# Mutating a nanobody against a bacterial HEPN domain protein

The target is a bacterial HEPN domain protein, or possibly one domain of it. Its site is a helical face mixing hydrophobic and charged side chains, together with a loop near the C-terminus.

Target sequence: MQMHDAWLKKAHSDLLIAKKLFDLNELDLFDGAAYHTQQCAEKAFKSYLAYKKQNIEKTHNLVLLVKLCSQYDAEFESLLNISAILNPYSIKFRYPDDVMVPEKSDLKEAIDSAEVIFKFIKKKISEFNTGQGSIFRKL

Starting nanobody: EVQLVESGGGLVQAGESLRLSCAASGSISIIYEMGWYRQPPGKQREGVAAIDIGGSKEYAESVKGRFAISKANAKNTVYLQMNSLRPEDTAVYYCKVERGSRDYWGQGTQVTVSS

Folding the sequences together gives this model.
Amino acid sequence: MQMHDAWLKKAHSDLLIAKKLFDLNELDLFDGAAYHTQQCAEKAFKSYLAYKKQNIEKTHNLVLLVKLCSQYDAEFESLLNISAILNPYSIKFRYPDDVMVPEKSDLKEAIDSAEVIFKFIKKKISEFNTGQGSIFRKL
Amino acid sequence: EVQLVESGGGLVQAGESLRLSCAASGSISIIYEMGWYRQPPGKQREGVAAIDIGGSKEYAESVKGRFAISKANAKNTVYLQMNSLRPEDTAVYYCKVERGSRDYWGQGTQVTVSS
């Protein structure tokens, strides 16, 4: 397994965890679910940087990571705003006195944002290897 | 949820142009991909063009060089510029939006190209 595939597989796991926690609809789980949305995006960006054979920055900053990816493909700039939405979820919910539990609508937006980032990056890696476009897929 | 409103279809002569629009509303903050599909008379629905969140575009071979997809992000609107129309382009044209893991479809707009 190539290093970028390992990162992307871990990113997918985080997305699935976030979705499962969301489906349980337990308020006590929402900050954990939000954390996993940020982790999905972080690992997806790191997957792309590994795919480009670059050193992986030791950071949780999604805005920095999207800017690094943009150096290789300007289309990544389109992910800047949704990356900024996810950025606050990296650490803040780890400490008891720092509790800002996201509302259900905020968590749904976070999950959708993480999924968009994951799909975009997966397509970029797969598009180089396969060349297959979305309109040819079965409806 | 997402609501889609298509417009711009009609009856034209071969060689003429039409511009289709599809405006997305509702819960639209994170749209991965927008596109156009068509269903010719008596045939199955087929893909025509798509544009993703990053601006990457894709076209069916039969329309390359004649059709151009674009979007206005501020309006959450996708357009299909259809030039050099042919009778075989006659179809109901559908807008599709992919948000998260769900696809949303418009009601369709008729395009009829007479010879």
């Amino acid at each position: 397994m190539q290093m970028h595939d390992a990162w992307l597989k871990k990113a997918h796991s985080d997305l699935l965890i976030a979705k499962k926690l969301f489906d349980l609809n337990e308020l006590d789980l929402f900050d954990g679910a939000a954390y996993h949305t940020q982790q999905c995006a972080e690992k997806a960006f790191k997957s792309y940087l590994a795919y480009k054979k670059q050193n992986i920055e030791k950071t949780h900053n999604l805005v920095l990571l999207v800017k690094l990816c943009s150096q290789y493909d300007a289309e990544f700039e389109s992910l800047l705003n949704i990356s900024a939405i996810l950025n606050p979820y990296s650490i803040k919910f780890r400490y008891p006195d720092d509790v800002m539990v996201p509302e259900k609508s905020d968590l749904k937006e976070a999950i959708d944002s993480a999924e968009v980032i994951f799909k975009f990056i997966k397509k970029k890696i797969s598009e180089f290897n396969t060349g297959q476009g979305s309109i040819f897929r079965k409806l | 949820e997402v609501q889609l409103v298509e417009s711009g279809g009609g009856l034209v002569q071969a060689g003429e142009s039409l511009r289709l629009s599809c405006a997305a509303s509702g819960s639209i903050s994170i749209i991965y991909e927008m596109g156009w599909y068509r269903q010719p008379p008596g045939k199955q629905r087929e893909g025509v063009a798509a544009i993703d969140i990053g601006g990457s575009k894709e076209y069916a071979e039969s329309v390359k060089g004649r059709f151009a997809i674009s979007k206005a992000n501020a309006k959450n609107t996708v357009y299909l510029q259809m030039n050099s129309l042919r009778p075989e382009d006659t179809a109901v044209y559908y807008c599709k939006v992919e948000r998260g893991s769900r696809d949303y479809w418009g009601q369709g707009t008729q395009v009829t190209v007479s010879s």

Every structure and outcome here is computed, and none rests on a binding measurement. Numbering is sequential along each chain, not by an antibody scheme.

Initially, the binder's Ile30, Tyr32 and Ile53 gather around target Val116. Its Asp52, Glu98 and Arg99 form salt bridges with target Lys123, Lys119 and Asp112, respectively, while its Glu58 meets the C-terminal loop. Each variant mutates the best binder so far, called the parent.

## Variant 1: Asp52→Phe and Gly100→Ala

Asp52 in CDR2 pairs with target Lys123 but lies near the like-charged Glu75. Gly100 in CDR3 makes a backbone hydrogen bond to target Lys119. Predicted affinity increases, and both mutations are carried forward.

Phe52 rests against Lys123, while Ala100 keeps the hydrogen bond and adds contact with target Asp112. Relief of repulsion or extra packing could be responsible, but neither mutation is tested alone.

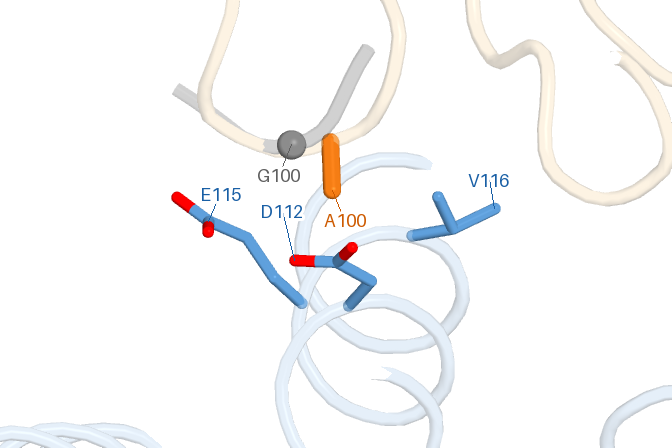
Gly100→Ala, with the old residue in gray, the new one in orange, and target Asp112, Glu115 and Val116 in blue. Dashes in these pictures mark polar contacts in a single prediction; only those that persist from model to model count as bonds in the text.

## Variant 2: Ala50→His and Ser56→Asn

In CDR2, Ala50 has no lasting target contact, and Ser56 only grazes target Glu75 and Lys123. The pair is predicted to be very harmful.

The nanobody can no longer be placed reliably on the target. Histidine may be too bulky for the space around position 50, though the contacts offer no explanation.

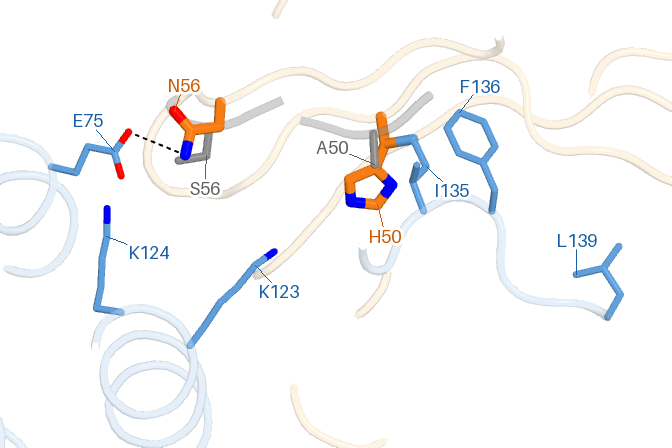
Ala50→His and Ser56→Asn, with target residues including Glu75, Lys123 and Ile135.

## Variant 3: Ile30→Leu and Glu58→Thr

Ile30 in CDR1 lies against target Asp112 and Val116, and Glu58 in CDR2 forms a salt bridge with target Lys123. This variant is far inferior by the score.

The binder shifts, with Leu30 touching target Ile82 and Asp112, and Thr58 touching target Phe136. Neutral threonine cannot keep the salt bridge, and the one between binder Arg99 and target Asp112 also disappears. These losses probably outweigh the new polar contacts made by CDR3.

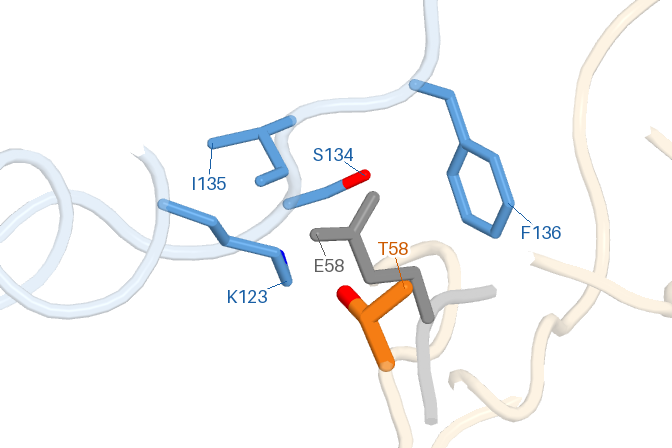
Glu58→Thr beside target Lys123, Ser134, Ile135 and Phe136.

## Variant 4: Ile53→Gln

Ile53 in CDR2 sits against target Val116. With glutamine there, predicted affinity decreases sharply.

No dependable binding mode emerges. A likely reason is that target Leu79, Val116 and Phe120 form a hydrophobic patch, where an amide would shed water without finding good hydrogen-bond partners.

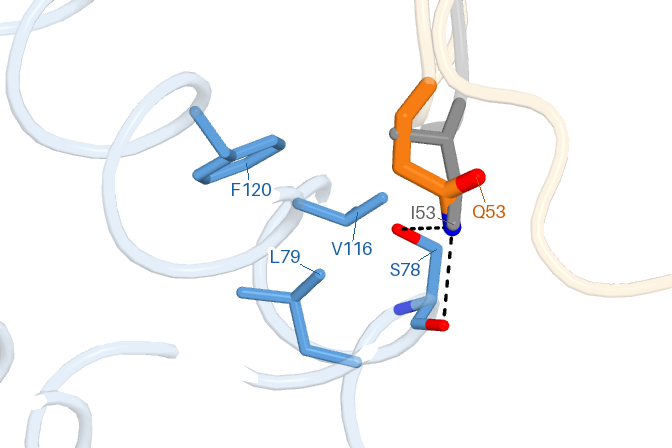
Ile53→Gln with target Ser78, Leu79, Val116 and Phe120.

## Variant 5: Ile53→Thr

The same isoleucine on target Val116 now becomes a smaller, still β-branched residue. The mutation is predicted to diminish binding, though less than glutamine does.

Thr53 touches target Val116 and Phe120, but binder Tyr32 loses Val116, and binder Ala100 loses target Asp112 and Lys119. Threonine seems to preserve some of the shape while supplying too little hydrocarbon to seat the loops as before.

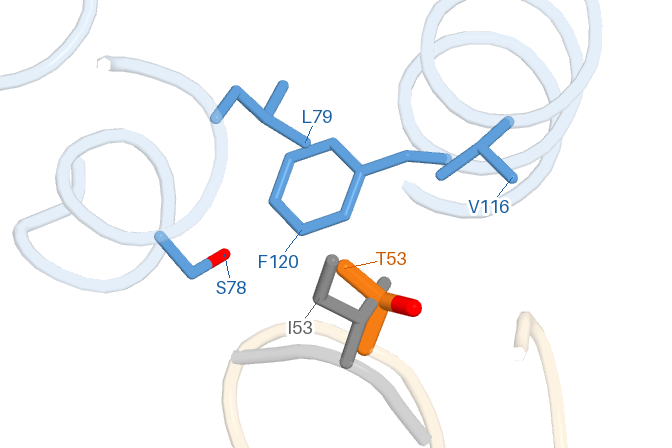
Ile53→Thr among target Ser78, Leu79, Val116 and Phe120.

## Variant 6: Ile30→Phe and Lys57→Ile

Ile30 contacts target Asp112 and Val116, whereas Lys57 in CDR2 has no regular partner on the target. The combination is predicted to boost binding and becomes the parent.

Phe30 spreads across target Ile82, Ile85, Glu109, Asp112 and Ser113, and binder Ser101 now meets target Glu115. Ile57 stays out of contact. The ring's broad footprint is the more obvious explanation, although an indirect contribution from position 57 cannot be excluded.

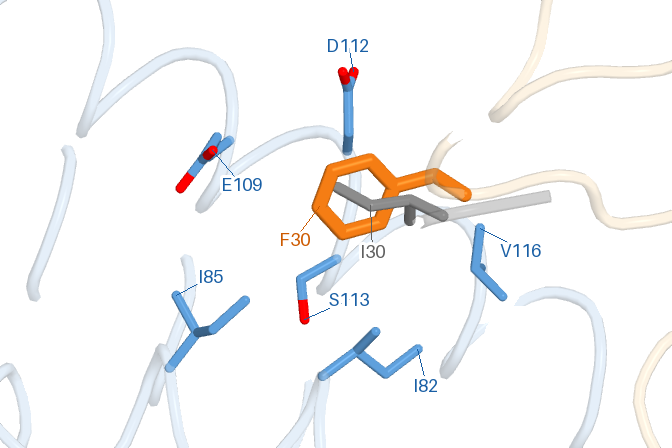
Ile30→Phe with target Ile82, Ile85, Glu109, Asp112, Ser113 and Val116.

## Variant 7: Phe52→Gln and Ala100→Pro

Phe52 leans on target Lys123. Ala100 touches target Asp112 and Glu115, and its backbone hydrogen-bonds to Lys119. A large decrease in predicted affinity follows.

The complex has no convincing geometry. Glutamine removes the aromatic surface and proline restricts the CDR3 backbone, so either could be at fault.

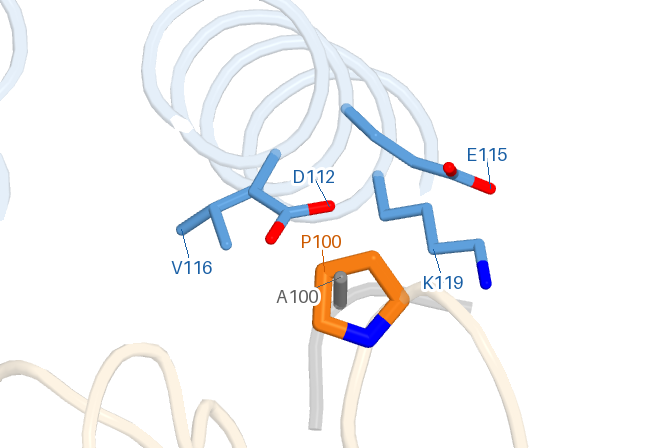
Ala100→Pro near target Asp112, Glu115, Val116 and Lys119.

## Variant 8: Ser101→Ala

Ser101 in CDR3 rests against target Glu115. Removing its hydroxyl is predicted to be very harmful.

The binder's placement becomes uncertain. The hydroxyl may support the loop's shape or suit its charged surroundings, but the parent's contact hardly explains so large an effect.

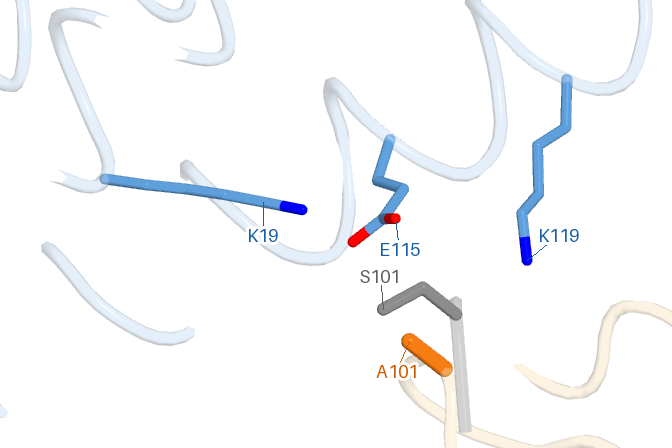
Ser101→Ala with target Lys19, Glu115 and Lys119.

## Variant 9: Glu58→Asp

Glu58 pairs with target Lys123 near the like-charged Glu127. In the target's loop, it touches Gly133 and Ile135 and hydrogen-bonds to the backbone of Ser134 and Ile135. The shorter acid is inferior by the score.

Asp58 keeps the salt bridge and touches target Ser134 and Phe136, but the backbone hydrogen bonds are gone. Glutamate's reach therefore appears to matter as well as its charge.

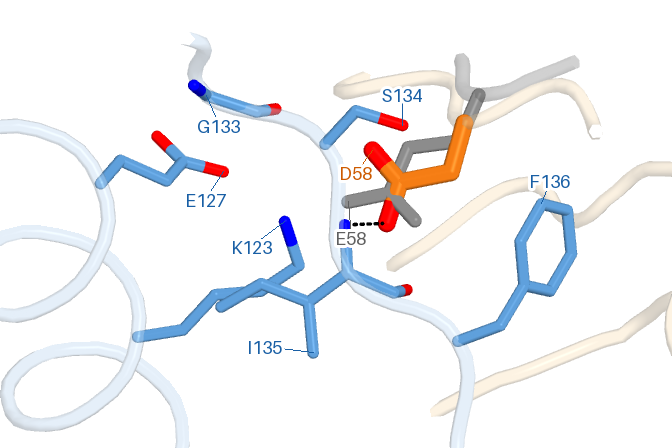
Glu58→Asp with target Lys123, Glu127 and the loop from Gly133 to Phe136.

## Variant 10: Tyr32→Trp and Phe52→Tyr

Tyr32 in CDR1 lies on target Lys119 and Phe120 and hydrogen-bonds to that lysine's backbone, while Phe52 contacts target Lys123. Together the mutations are predicted to diminish binding greatly.

No trustworthy arrangement is found. Both replacements are aromatic but larger, so crowding is plausible, as is loss of the Tyr32 hydrogen bond.

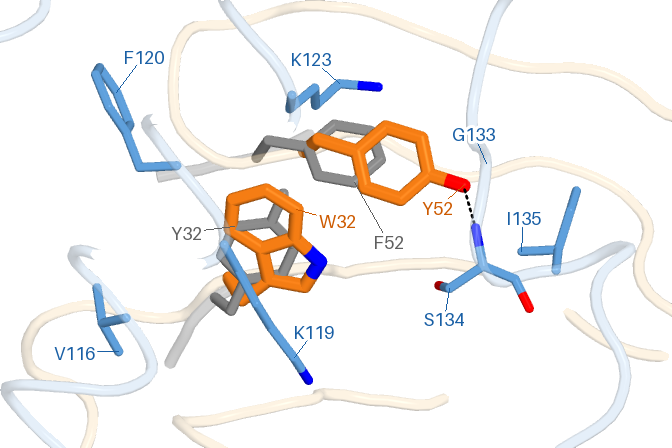
Tyr32→Trp and Phe52→Tyr, with target residues including Val116, Lys119, Phe120 and Lys123.

## Variant 11: Arg99→Tyr

Arg99 in CDR3 forms a salt bridge with target Asp112, close to the positive charge of target Lys108. Predicted affinity decreases steeply.

Tyr99 finds no stable contact, and neighboring Ala100 loses its hold on target Asp112 and Lys119. The salt bridge probably anchors this part of CDR3 and is worth more than any repulsion from Lys108 costs.

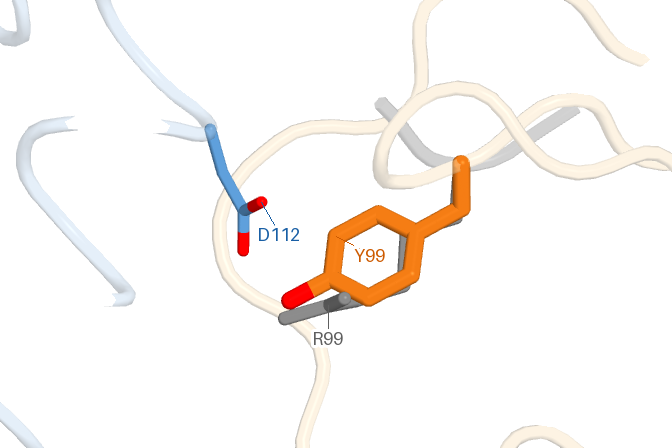
Arg99→Tyr beside target Asp112.

## Variant 12: Tyr32→Met and Glu58→Leu

Tyr32 engages target Lys119 and Phe120, and Glu58 links target Lys123 to the C-terminal loop. By the score, the result is far inferior to the parent.

The model settles on no clear complex. Neither hydrophobic replacement can reproduce the old polar interactions, which may explain the result, though their effects cannot be separated.

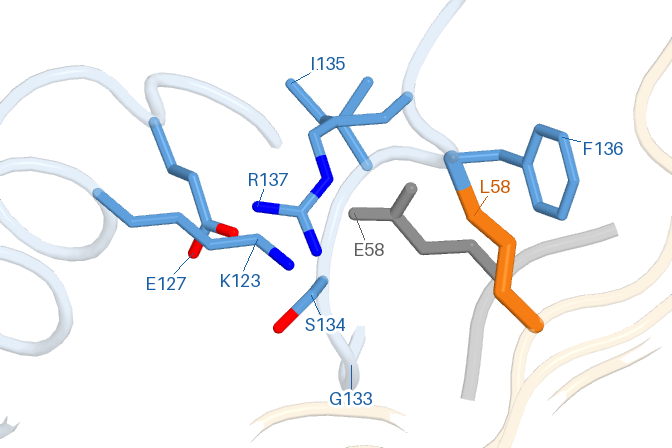
Glu58→Leu with target Lys123, Glu127 and the loop from Gly133 to Arg137.

## Variant 13: Glu58→Asp and Ser101→Ala

These mutations meet in one variant, altering the contacts of Glu58 with target Lys123 and the loop, and of Ser101 with target Glu115. The combination is predicted to be strongly harmful.

Asp58 retains the salt bridge and a hydrogen bond to the target's Ser134 backbone, and Ala101 still touches Glu115. However, binder Arg99 loses its salt bridge and Ala100 its hydrogen bond. With variant 8, this suggests that Ser101 helps organize CDR3.

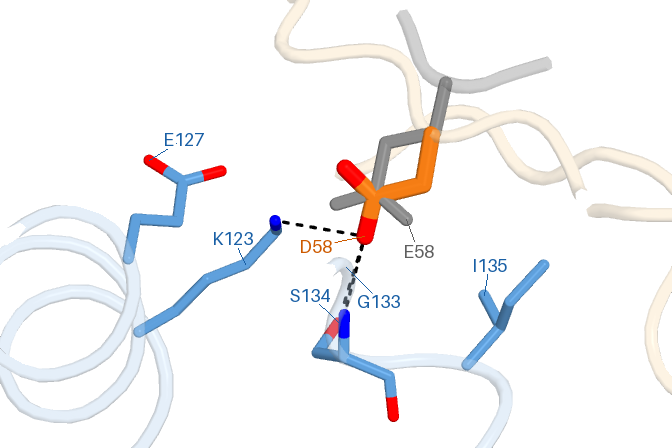
Glu58→Asp beside target Lys123, Glu127, Gly133, Ser134 and Ile135.

## Variant 14: Arg102→Asn

Arg102 in CDR3 makes no persistent contact with the target. Asparagine is predicted to be helpful, and this variant becomes the parent.

Asn102 is also out of contact. A backbone hydrogen bond appears between binder Ser56 and target Glu75, but it also appears in the inferior variant 9. The contacts leave the gain unexplained, and an effect on loop shape or charge is only a possibility.

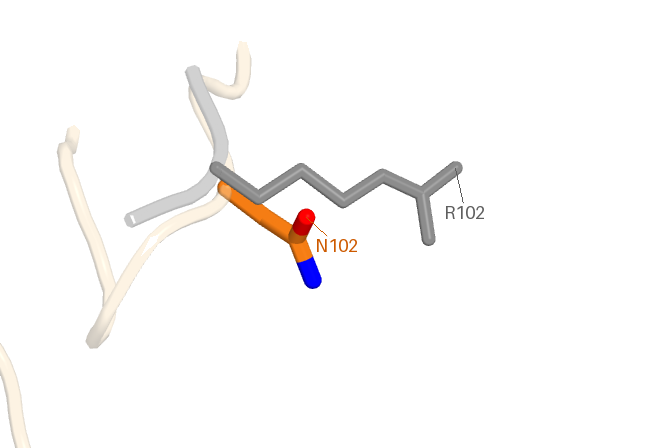
Arg102→Asn, with no target residue near enough to draw.

## Variant 15: Glu98→Ile

Glu98 in CDR3 forms a salt bridge with target Lys119. The mutation is predicted to be harmless but brings no clear gain, so the parent keeps glutamate.

Ile98 only brushes the lysine. The ion pair apparently contributes little, perhaps because the cost of desolvating it offsets the attraction.

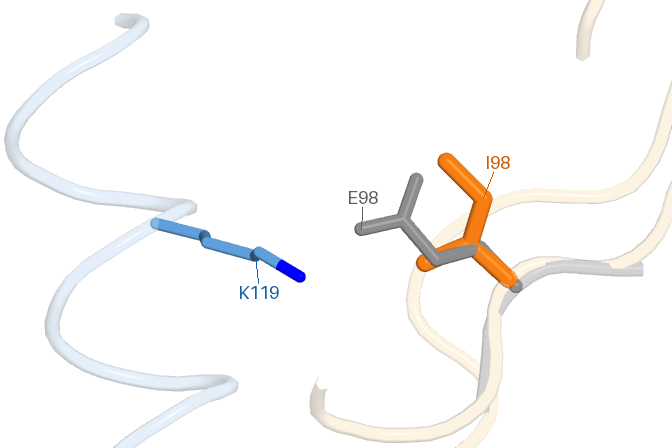
Glu98→Ile next to target Lys119.

## Variant 16: Glu58→Met

Glu58 still joins target Lys123 to the backbone of target Ser134 and Ile135. Methionine is predicted to diminish binding severely.

The binder has no well-defined position. Methionine offers length without a carboxylate, and aspartate a carboxylate without the length, so this site seems to need both.

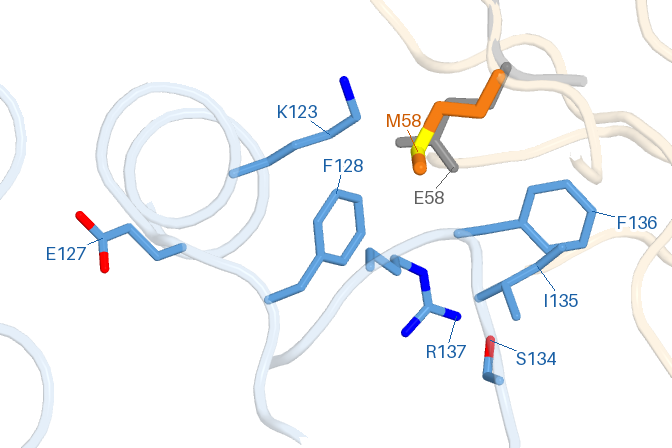
Glu58→Met with target residues including Lys123, Glu127, Ser134 and Ile135.

## Variant 17: Phe52→His and Gly54→Asn

In CDR2, Phe52 lies against target Lys123, and the Gly54 backbone hydrogen-bonds to target Ser78. Predicted affinity decreases greatly.

The placement is too uncertain to assign contacts. Histidine may cover the lysine's aliphatic stem less well, or asparagine may crowd the close approach that glycine allows.

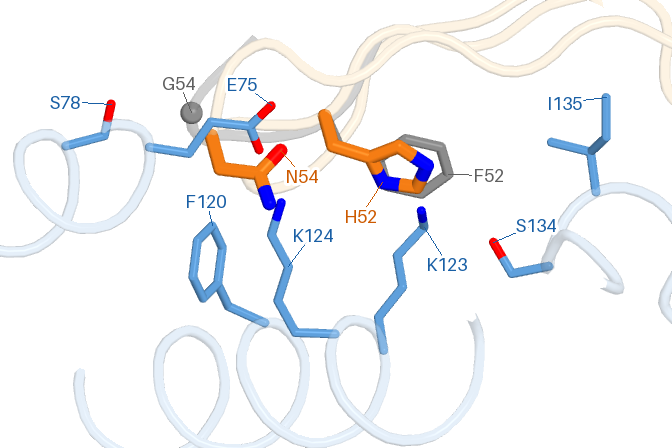
Phe52→His and Gly54→Asn laid onto the parent's pose, with target residues including Glu75, Ser78, Phe120 and Lys123.

## The final design

Variant 14 is the best overall and is far superior to the starting nanobody by the score, with a confidently predicted interface. It carries Ile30→Phe, Asp52→Phe, Lys57→Ile, Gly100→Ala and Arg102→Asn.

Final sequence: EVQLVESGGGLVQAGESLRLSCAASGSISFIYEMGWYRQPPGKQREGVAAIFIGGSIEYAESVKGRFAISKANAKNTVYLQMNSLRPEDTAVYYCKVERASNDYWGQGTQVTVSS

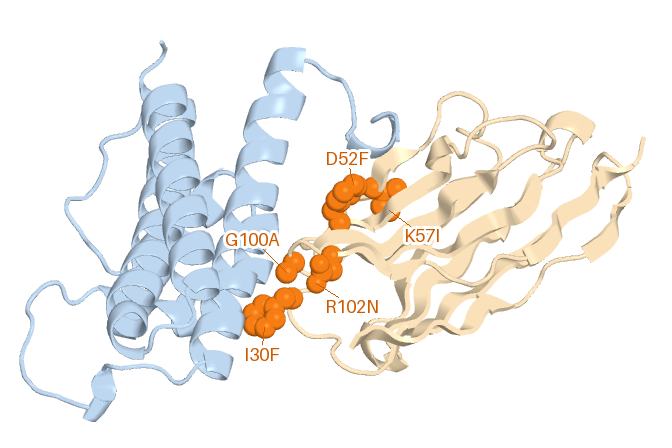
The final complex, with the target in pale blue, the binder in pale orange, and side chains that differ from the start as orange spheres.

## What this target wants from a binder

The predictions favor hydrophobic cover for the helices: binder Phe30 over target Ile82 and Ile85, binder Tyr32 and Ile53 over target Val116 and Phe120, and binder Phe52 along target Lys123. The support for both phenylalanines, as for binder Ala100, comes from paired mutations.

Around that core, they favor glutamate at binder position 58 to span target Lys123 and the loop backbone, arginine at 99 for target Asp112, and alanine and serine at 100 and 101. The binder's Glu98 salt bridge looks dispensable, and its Asn102 is favored without touching the target.

The changes to avoid, by these predictions, are polar residues at 53, a shorter or neutral side chain at 58, and loss of Arg99 or the Ser101 hydroxyl. Added bulk at 50 or 54, proline at 100, and replacements for Tyr32 or Phe52 are also suspect, although each is seen only alongside another mutation.